Engineer: The target is a DUF5640 domain-containing protein from Sphingobacteriaceae, possibly just one domain of it, and the binder is a nanobody.

Target sequence: MMKNYLQYIVISFFVIVFTSCKNPAEKNKIMGNWRSEDKKTGLKITAKEFTLDEGEDPIAESYFVKGDTIFTSYEGAQPYTKFAVKDLTDKSMTLVYPDSTTVTFVR

Starting nanobody: QVQLVESGGGMVQPGGSLRLSCAASGFTLNEDGMHWVRRAPGKGPEWVSTITRFLGRTSYADSVEGRFTISRDNAKNTLYLQMNSLKPEDTALYYCAKTDGGFSGGEYDYWGQGTQVTVSS

What is the site like?

Analyst: It spans strands and loops. The target offers basic Lys39 and Lys40, acidic Asp53, Glu54, Glu56 and Glu61, and a hydrophobic patch around Phe83, Tyr97 and Val103. Numbering runs sequentially along each chain, not by an antibody scheme. All structures and binding changes here are computed, not measured.

Engineer: Is the nanobody with p.His35Tyr + p.Gly101Asp better, worse or the same as the start?

Analyst: Better, by prediction, so it becomes the running best. In CDR1, His35 lay against target Glu56, while Tyr35 only grazes target Glu54. In CDR3, Asp101 brushes target Lys39 and Lys40. Charge attraction may help, but this trial cannot separate the mutations.

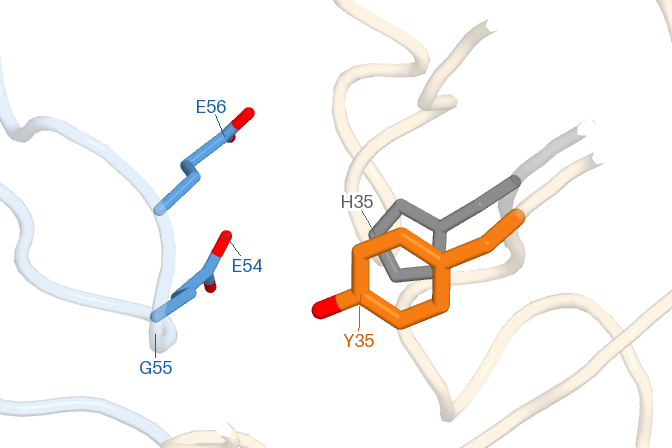
The p.His35Tyr mutation, old side chain gray and new orange, with target Glu54, Gly55 and Glu56 in blue. These views use one predicted model apiece and draw its polar contacts as dashes; the text counts only contacts that most of the models share.

Engineer: What would you expect p.Thr52Phe + p.Ser104Tyr to do to binding?

Analyst: I would expect a sharp weakening, and no reliable pose emerges. Thr52 in CDR2 skimmed target Glu54, and Ser104 in CDR3 had no stable partner. Either new ring might be too bulky.

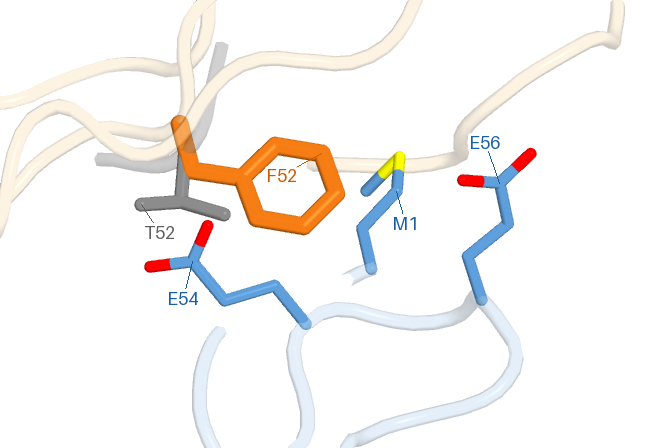
The p.Thr52Phe mutation with target Met1, Glu54 and Glu56.

Engineer: Does p.Phe54Leu + p.Phe103Met compromise binding relative to the running best?

Analyst: Yes, severely, in the prediction. Phe54 in CDR2 covered target Tyr97, Thr101 and Val103, but leucine reaches only Tyr97. In CDR3, Met103 keeps target Arg35, Thr41 and Asp53 but loses Lys40, Glu54 and Gly55. Both replacements are hydrophobic, suggesting that ring shape matters at one position or both.

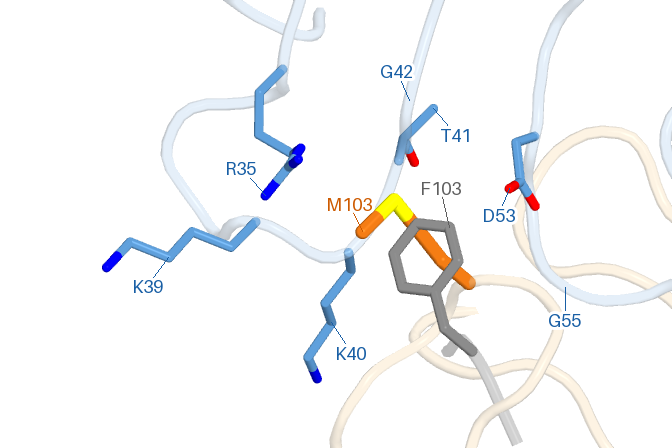
The p.Phe103Met mutation with target Arg35, Lys40, Thr41 and Asp53.

Engineer: Your verdict on p.Phe103Tyr: a help, a hindrance or neither?

Analyst: A predicted hindrance. The tyrosine hydrogen-bonds to target Asp53 but gives up packing against Arg35, Lys40, Thr41 and Glu54. Accommodating the hydroxyl may draw the ring out of its seat.

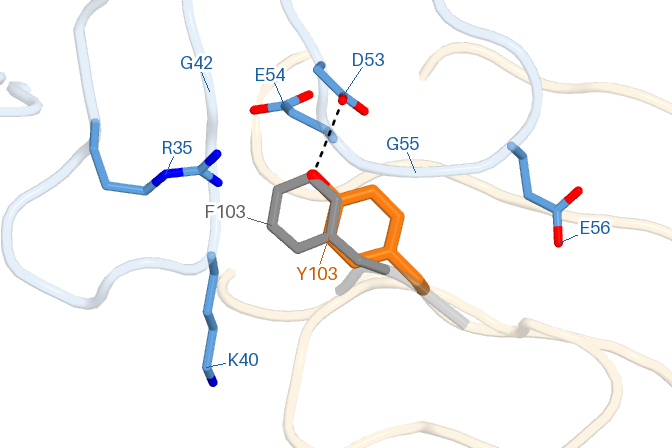
The p.Phe103Tyr mutation with target Arg35, Asp53 and Gly55.

Engineer: What's the binding outcome of p.Asp101Pro + p.Gly102Gln?

Analyst: A large predicted reduction, with the binder's placement uncertain. Gly102 shared a backbone hydrogen bond with target Gly55, and Asp101 sat near the target lysines. Lost charge or a stiffer CDR3 could be responsible.

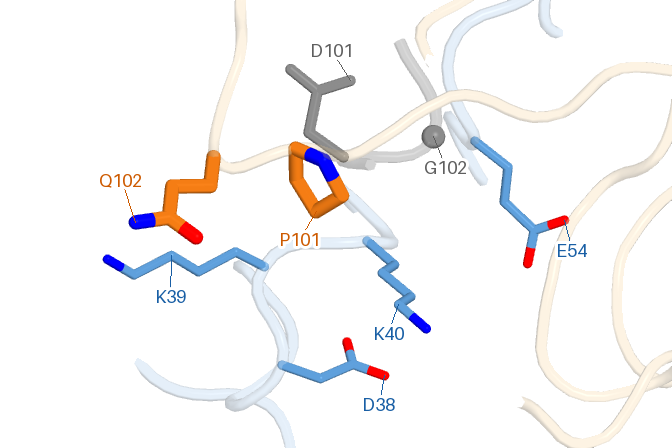
The p.Asp101Pro + p.Gly102Gln mutations with target Asp38, Lys39, Lys40 and Glu54.

Engineer: If the running best acquires p.Arg57Lys, which way does binding move?

Analyst: Steeply downward, the prediction says, with no dependable pose. Arg57 in CDR2 formed a salt bridge with target Glu61, lay against Tyr74 and hydrogen-bonded to Thr81. Lysine keeps the charge, but apparently cannot replace arginine's flat, branched tip, which can serve several partners together.

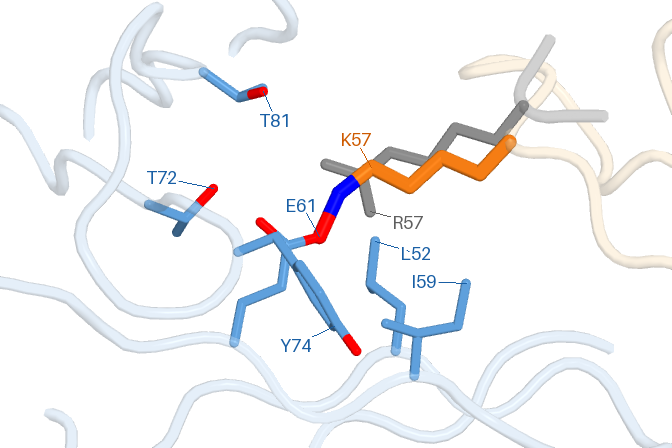
The p.Arg57Lys mutation with target Glu61, Tyr74 and Thr81.

Engineer: Is the reversion p.Tyr35His better, worse or the same?

Analyst: Predicted to be worse. Both rings only graze target Glu54, and histidine also skims Gly55. Contacts even appear elsewhere, including binder Trp47 against target Glu56, so they don't explain the loss. Still, this isolates a benefit from Tyr35.

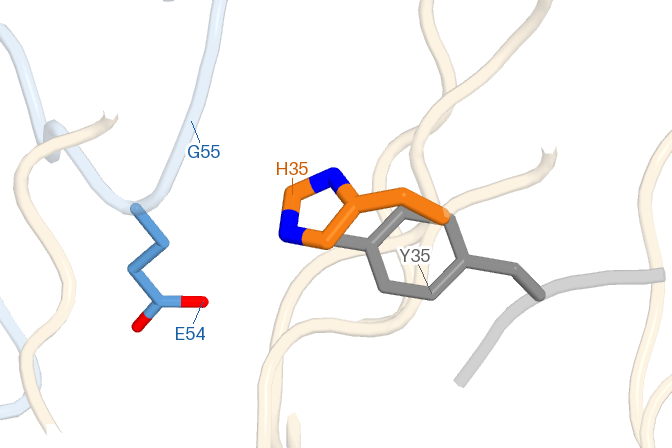
The p.Tyr35His mutation with target Glu54 and Gly55.

Engineer: What should p.Arg57Thr + p.Ser104Phe do to binding strength?

Analyst: The expectation is much weaker binding, without a trustworthy pose. Threonine is short and neutral, so it cannot reproduce the salt bridge to target Glu61. Phe104 adds bulk where serine had no lasting contact, and its share is unknown.

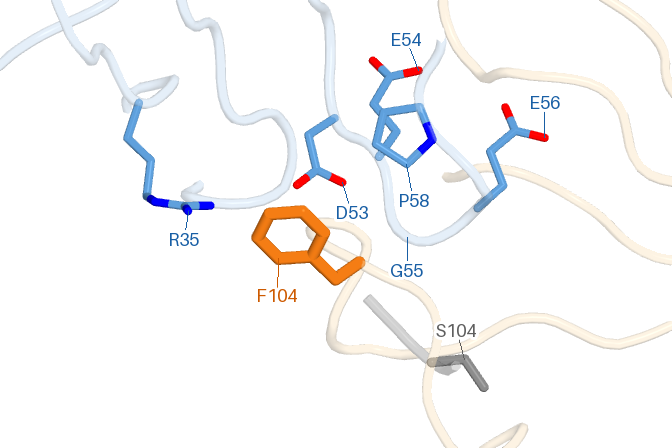
The p.Ser104Phe mutation, laid onto the earlier pose, with target Arg35, Asp53 and Glu56.

Engineer: Does p.Phe54Arg compromise binding?

Analyst: Yes, the predicted loss is large, and no clear pose remains. A flexible, charged chain replaces the ring against target Tyr97, Thr101 and Val103. Burying a charge on that mostly nonpolar surface is probably costly.

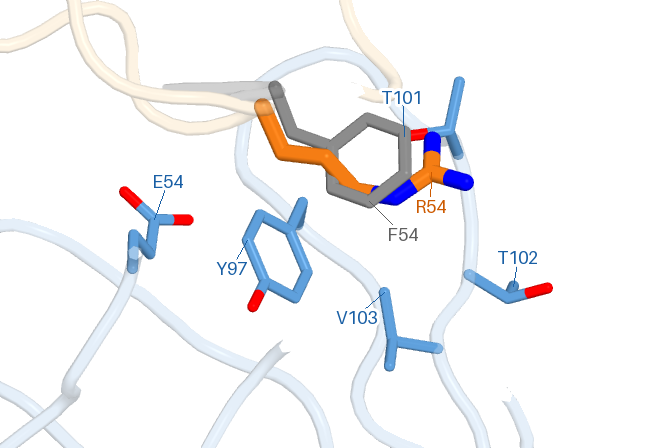
The p.Phe54Arg mutation with target Tyr97, Thr101 and Val103.

Engineer: Is p.Gly102His a help, a hindrance or neither?

Analyst: A predicted help, and it joins the running best. The backbone hydrogen bond switches from target Gly55 to Lys39. Histidine packs against target Lys40, Asp53 and Glu54 and hydrogen-bonds to both the side chain and backbone of Asp53. A polar ring seems to fill space that glycine could not. Binder Tyr35 also gains a hydrogen bond to the target's Glu54 backbone, while binder Phe103 relinquishes target Asp53 and Glu54.

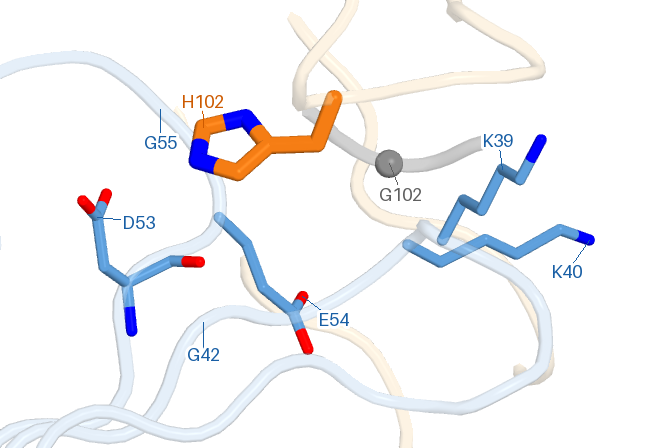
The p.Gly102His mutation, old binder laid onto the new pose, with target Lys39, Lys40, Asp53 and Glu54.

Engineer: What's the outcome of p.Asp32Ser?

Analyst: A large reduction in computed binding. Asp32 in CDR1 rested against target Lys40 and formed a salt bridge with it, whereas serine holds no steady contact. Binder Tyr35 also loses its hydrogen bond. New contacts elsewhere apparently cannot replace the charge pair.

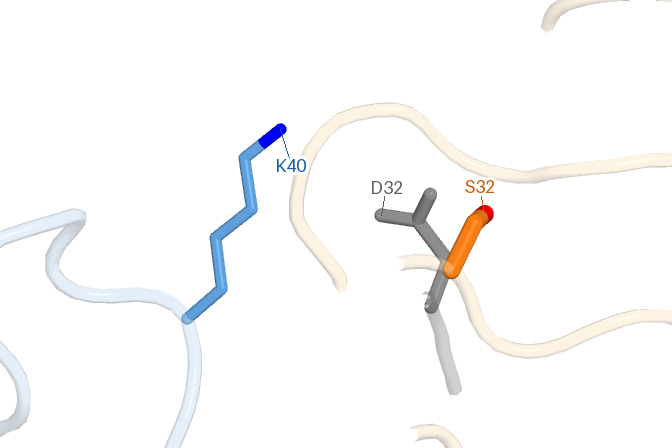
The p.Asp32Ser mutation with target Lys40.

Engineer: Suppose the running best takes p.Phe54Ser + p.Arg57Phe. Where does binding go?

Analyst: Far downward, as modelled. Ser54 retains target Tyr97 but loses Thr101 and Val103. Phe57 merely lies against target Glu61, without the salt bridge or the Tyr74 and Thr81 contacts. Both losses plausibly contribute.

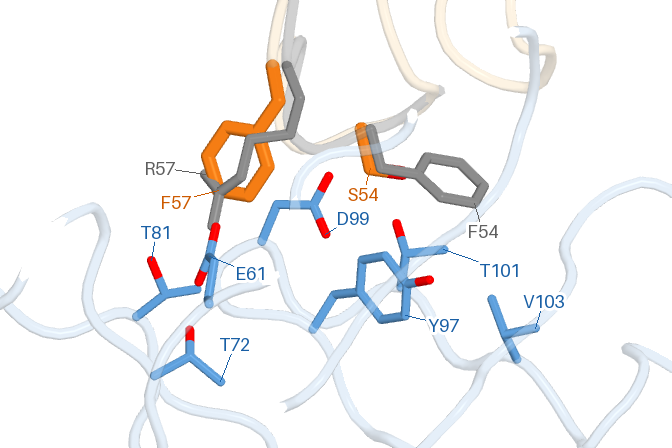
The p.Phe54Ser + p.Arg57Phe mutations with target Glu61, Thr81, Tyr97 and Val103.

Engineer: Is p.Phe54Trp + p.Asp101Ser better, worse or the same as the running best?

Analyst: Far worse, by prediction. Tryptophan keeps the same target partners as phenylalanine, while serine loses the packing that Asp101 now makes against target Lys39. Binder Arg53 also loses a hydrogen bond to target Ser36. The cause could be the larger ring, the missing charge or both.

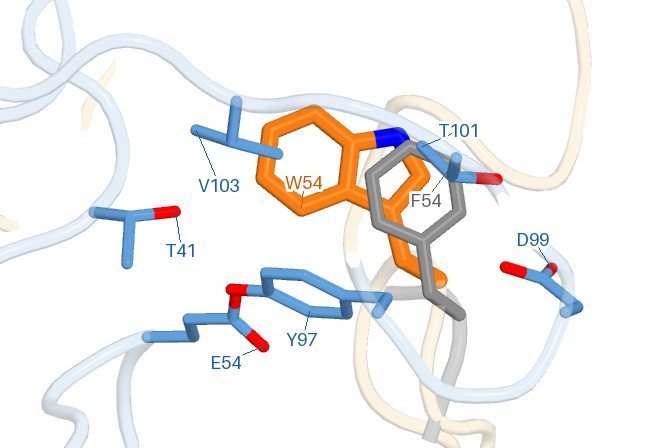
The p.Phe54Trp mutation with target Tyr97, Thr101 and Val103.

Engineer: What do you expect from p.Thr52Asp + p.Leu55Thr?

Analyst: Much weaker predicted binding, with no settled pose. Thr52 lay against target Glu54, which may repel an aspartate. Leu55 nestled against target Phe83, Tyr97 and Pro98, a patch that smaller, more polar threonine probably fills poorly.

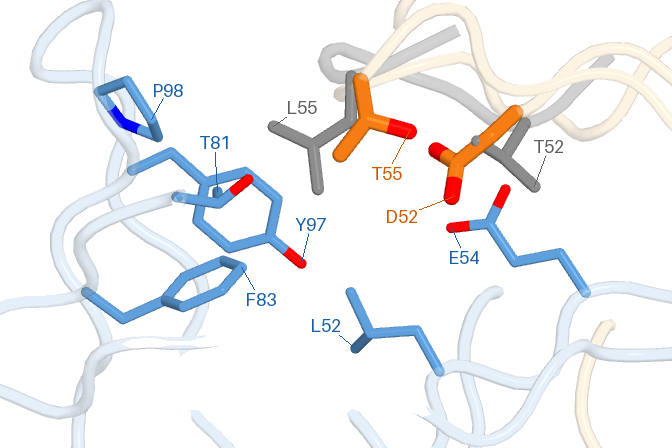
The p.Thr52Asp + p.Leu55Thr mutations, laid onto the earlier pose, with target Glu54, Phe83, Tyr97 and Pro98.

Engineer: Does p.Asp101Gly + p.Phe103Tyr compromise binding?

Analyst: Yes, heavily, in the model. Gly101 only skims target Lys39, and Tyr103 keeps target Arg35 and Gly42 but loses Lys39 and Thr41. Tyrosine was already unfavorable alone, though this trial cannot divide the blame.

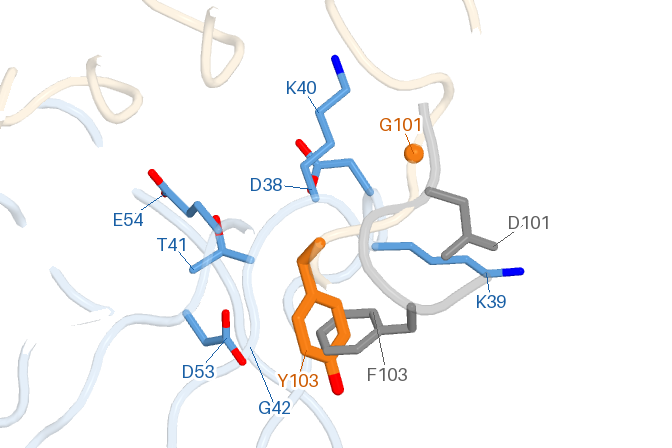
The p.Asp101Gly + p.Phe103Tyr mutations, old binder laid onto the new pose, with target Lys39, Thr41 and Gly42.

Engineer: And p.Phe103Leu: help, hindrance or neither?

Analyst: A major predicted hindrance. Leucine keeps target Arg35 and Thr41 but trades Lys39 and Gly42 for Lys40 and Asp53. The binder's hydrogen bonds from Tyr35 to target Glu54 and from Arg53 to target Ser36 disappear. The flat ring may help seat the other loops.

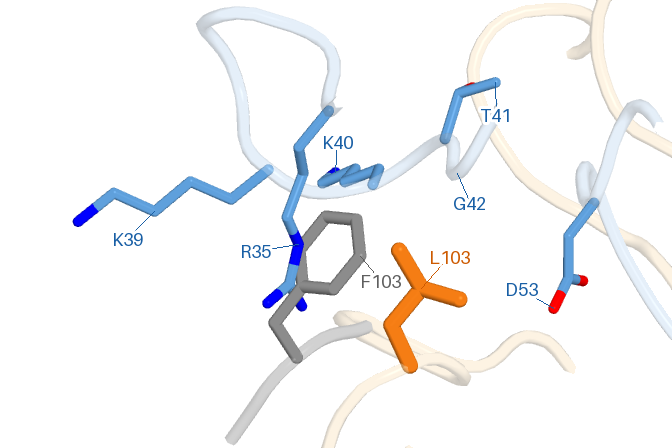
The p.Phe103Leu mutation with target Arg35, Lys39, Thr41 and Gly42.

Engineer: What's the binding outcome of p.Asp101Gly alone?

Analyst: A large computed reduction. Packing against target Lys39 gives way to a faint touch on Lys40. Binder Arg53 loses its salt bridge to target Glu54 and its hydrogen bond to Ser36. Asp101 therefore matters in itself, perhaps by complementing the lysines or restraining CDR3.

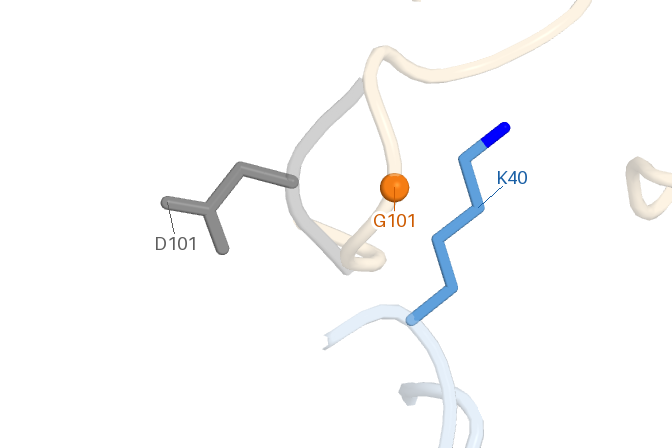
The p.Asp101Gly mutation, old binder laid onto the new pose, with target Lys40.

Engineer: With p.Leu55Gln + p.Phe103Leu, which direction would binding move?

Analyst: Sharply downward in the prediction, and the pose shifts. Gln55 leaves target Phe83, Tyr97 and Pro98 for Leu52 and Glu54, as might suit a polar side chain. Leu103 again loses target Lys39 and Gly42. Since it was very costly alone, glutamine's own effect is unclear.

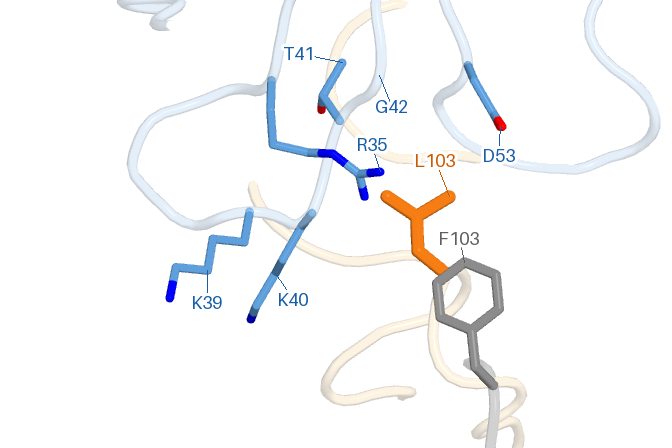
The p.Phe103Leu mutation, old binder laid onto the new pose, with target Arg35, Lys40 and Thr41.

Engineer: Is p.Arg57Thr + p.Phe103Asp better, worse or the same?

Analyst: Predicted to be far worse, with no credible placement. Threonine removes the charge that paired with target Glu61, and aspartate removes the ring against target Arg35, Lys39, Thr41 and Gly42. Any attraction to those basic residues seems insufficient to compensate.

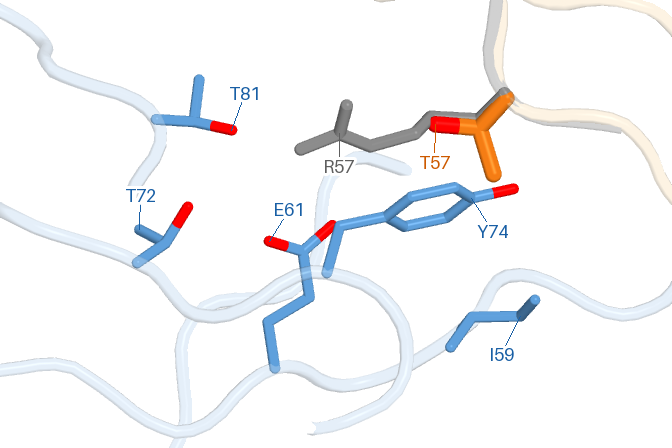
The p.Arg57Thr mutation, laid onto the earlier pose, with target Glu61, Tyr74 and Thr81.

Engineer: Which design is best overall?

Analyst: The one carrying p.His35Tyr + p.Gly101Asp + p.Gly102His. It is predicted to bind far better than the start, with a confidently modelled interface.

Final sequence: QVQLVESGGGMVQPGGSLRLSCAASGFTLNEDGMYWVRRAPGKGPEWVSTITRFLGRTSYADSVEGRFTISRDNAKNTLYLQMNSLKPEDTALYYCAKTDDHFSGGEYDYWGQGTQVTVSS

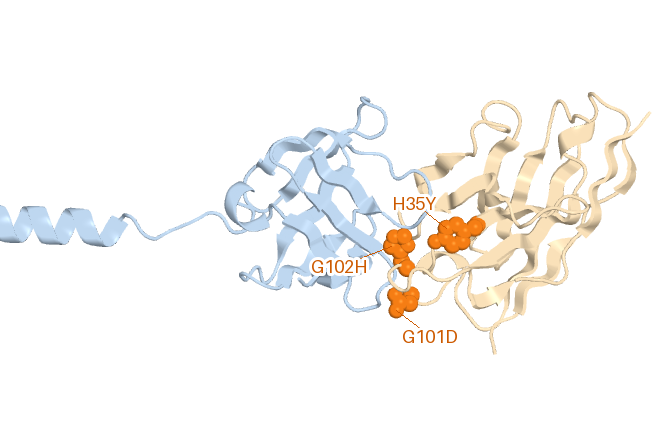
The final complex, target pale blue and binder pale orange, with side chains that differ from the start as orange spheres.

Engineer: What does this target want from a binder?

Analyst: The predictions favor a CDR2 with Phe54 and Leu55 on the hydrophobic patch around target Tyr97, Arg57 paired with target Glu61, and Arg53 bridging target Asp38 and Glu54. The case for binder Arg53 rests on contacts alone, and Leu55 was only changed alongside other residues.

Around the target's Lys39 and Lys40, they favor acidic binder residues, Asp32 and Asp101. They also favor hydrogen-bonding rings, His102 against target Asp53 and Tyr35 against the target's Glu54 backbone, with the plain ring of Phe103 over target Arg35 and Thr41.

They disfavor removing those acids, putting arginine at binder position 54, and even conservative swaps such as lysine at 57 or tyrosine or leucine at 103. Bulky rings at binder positions 52 and 104 fare badly too, though only paired mutations support that warning.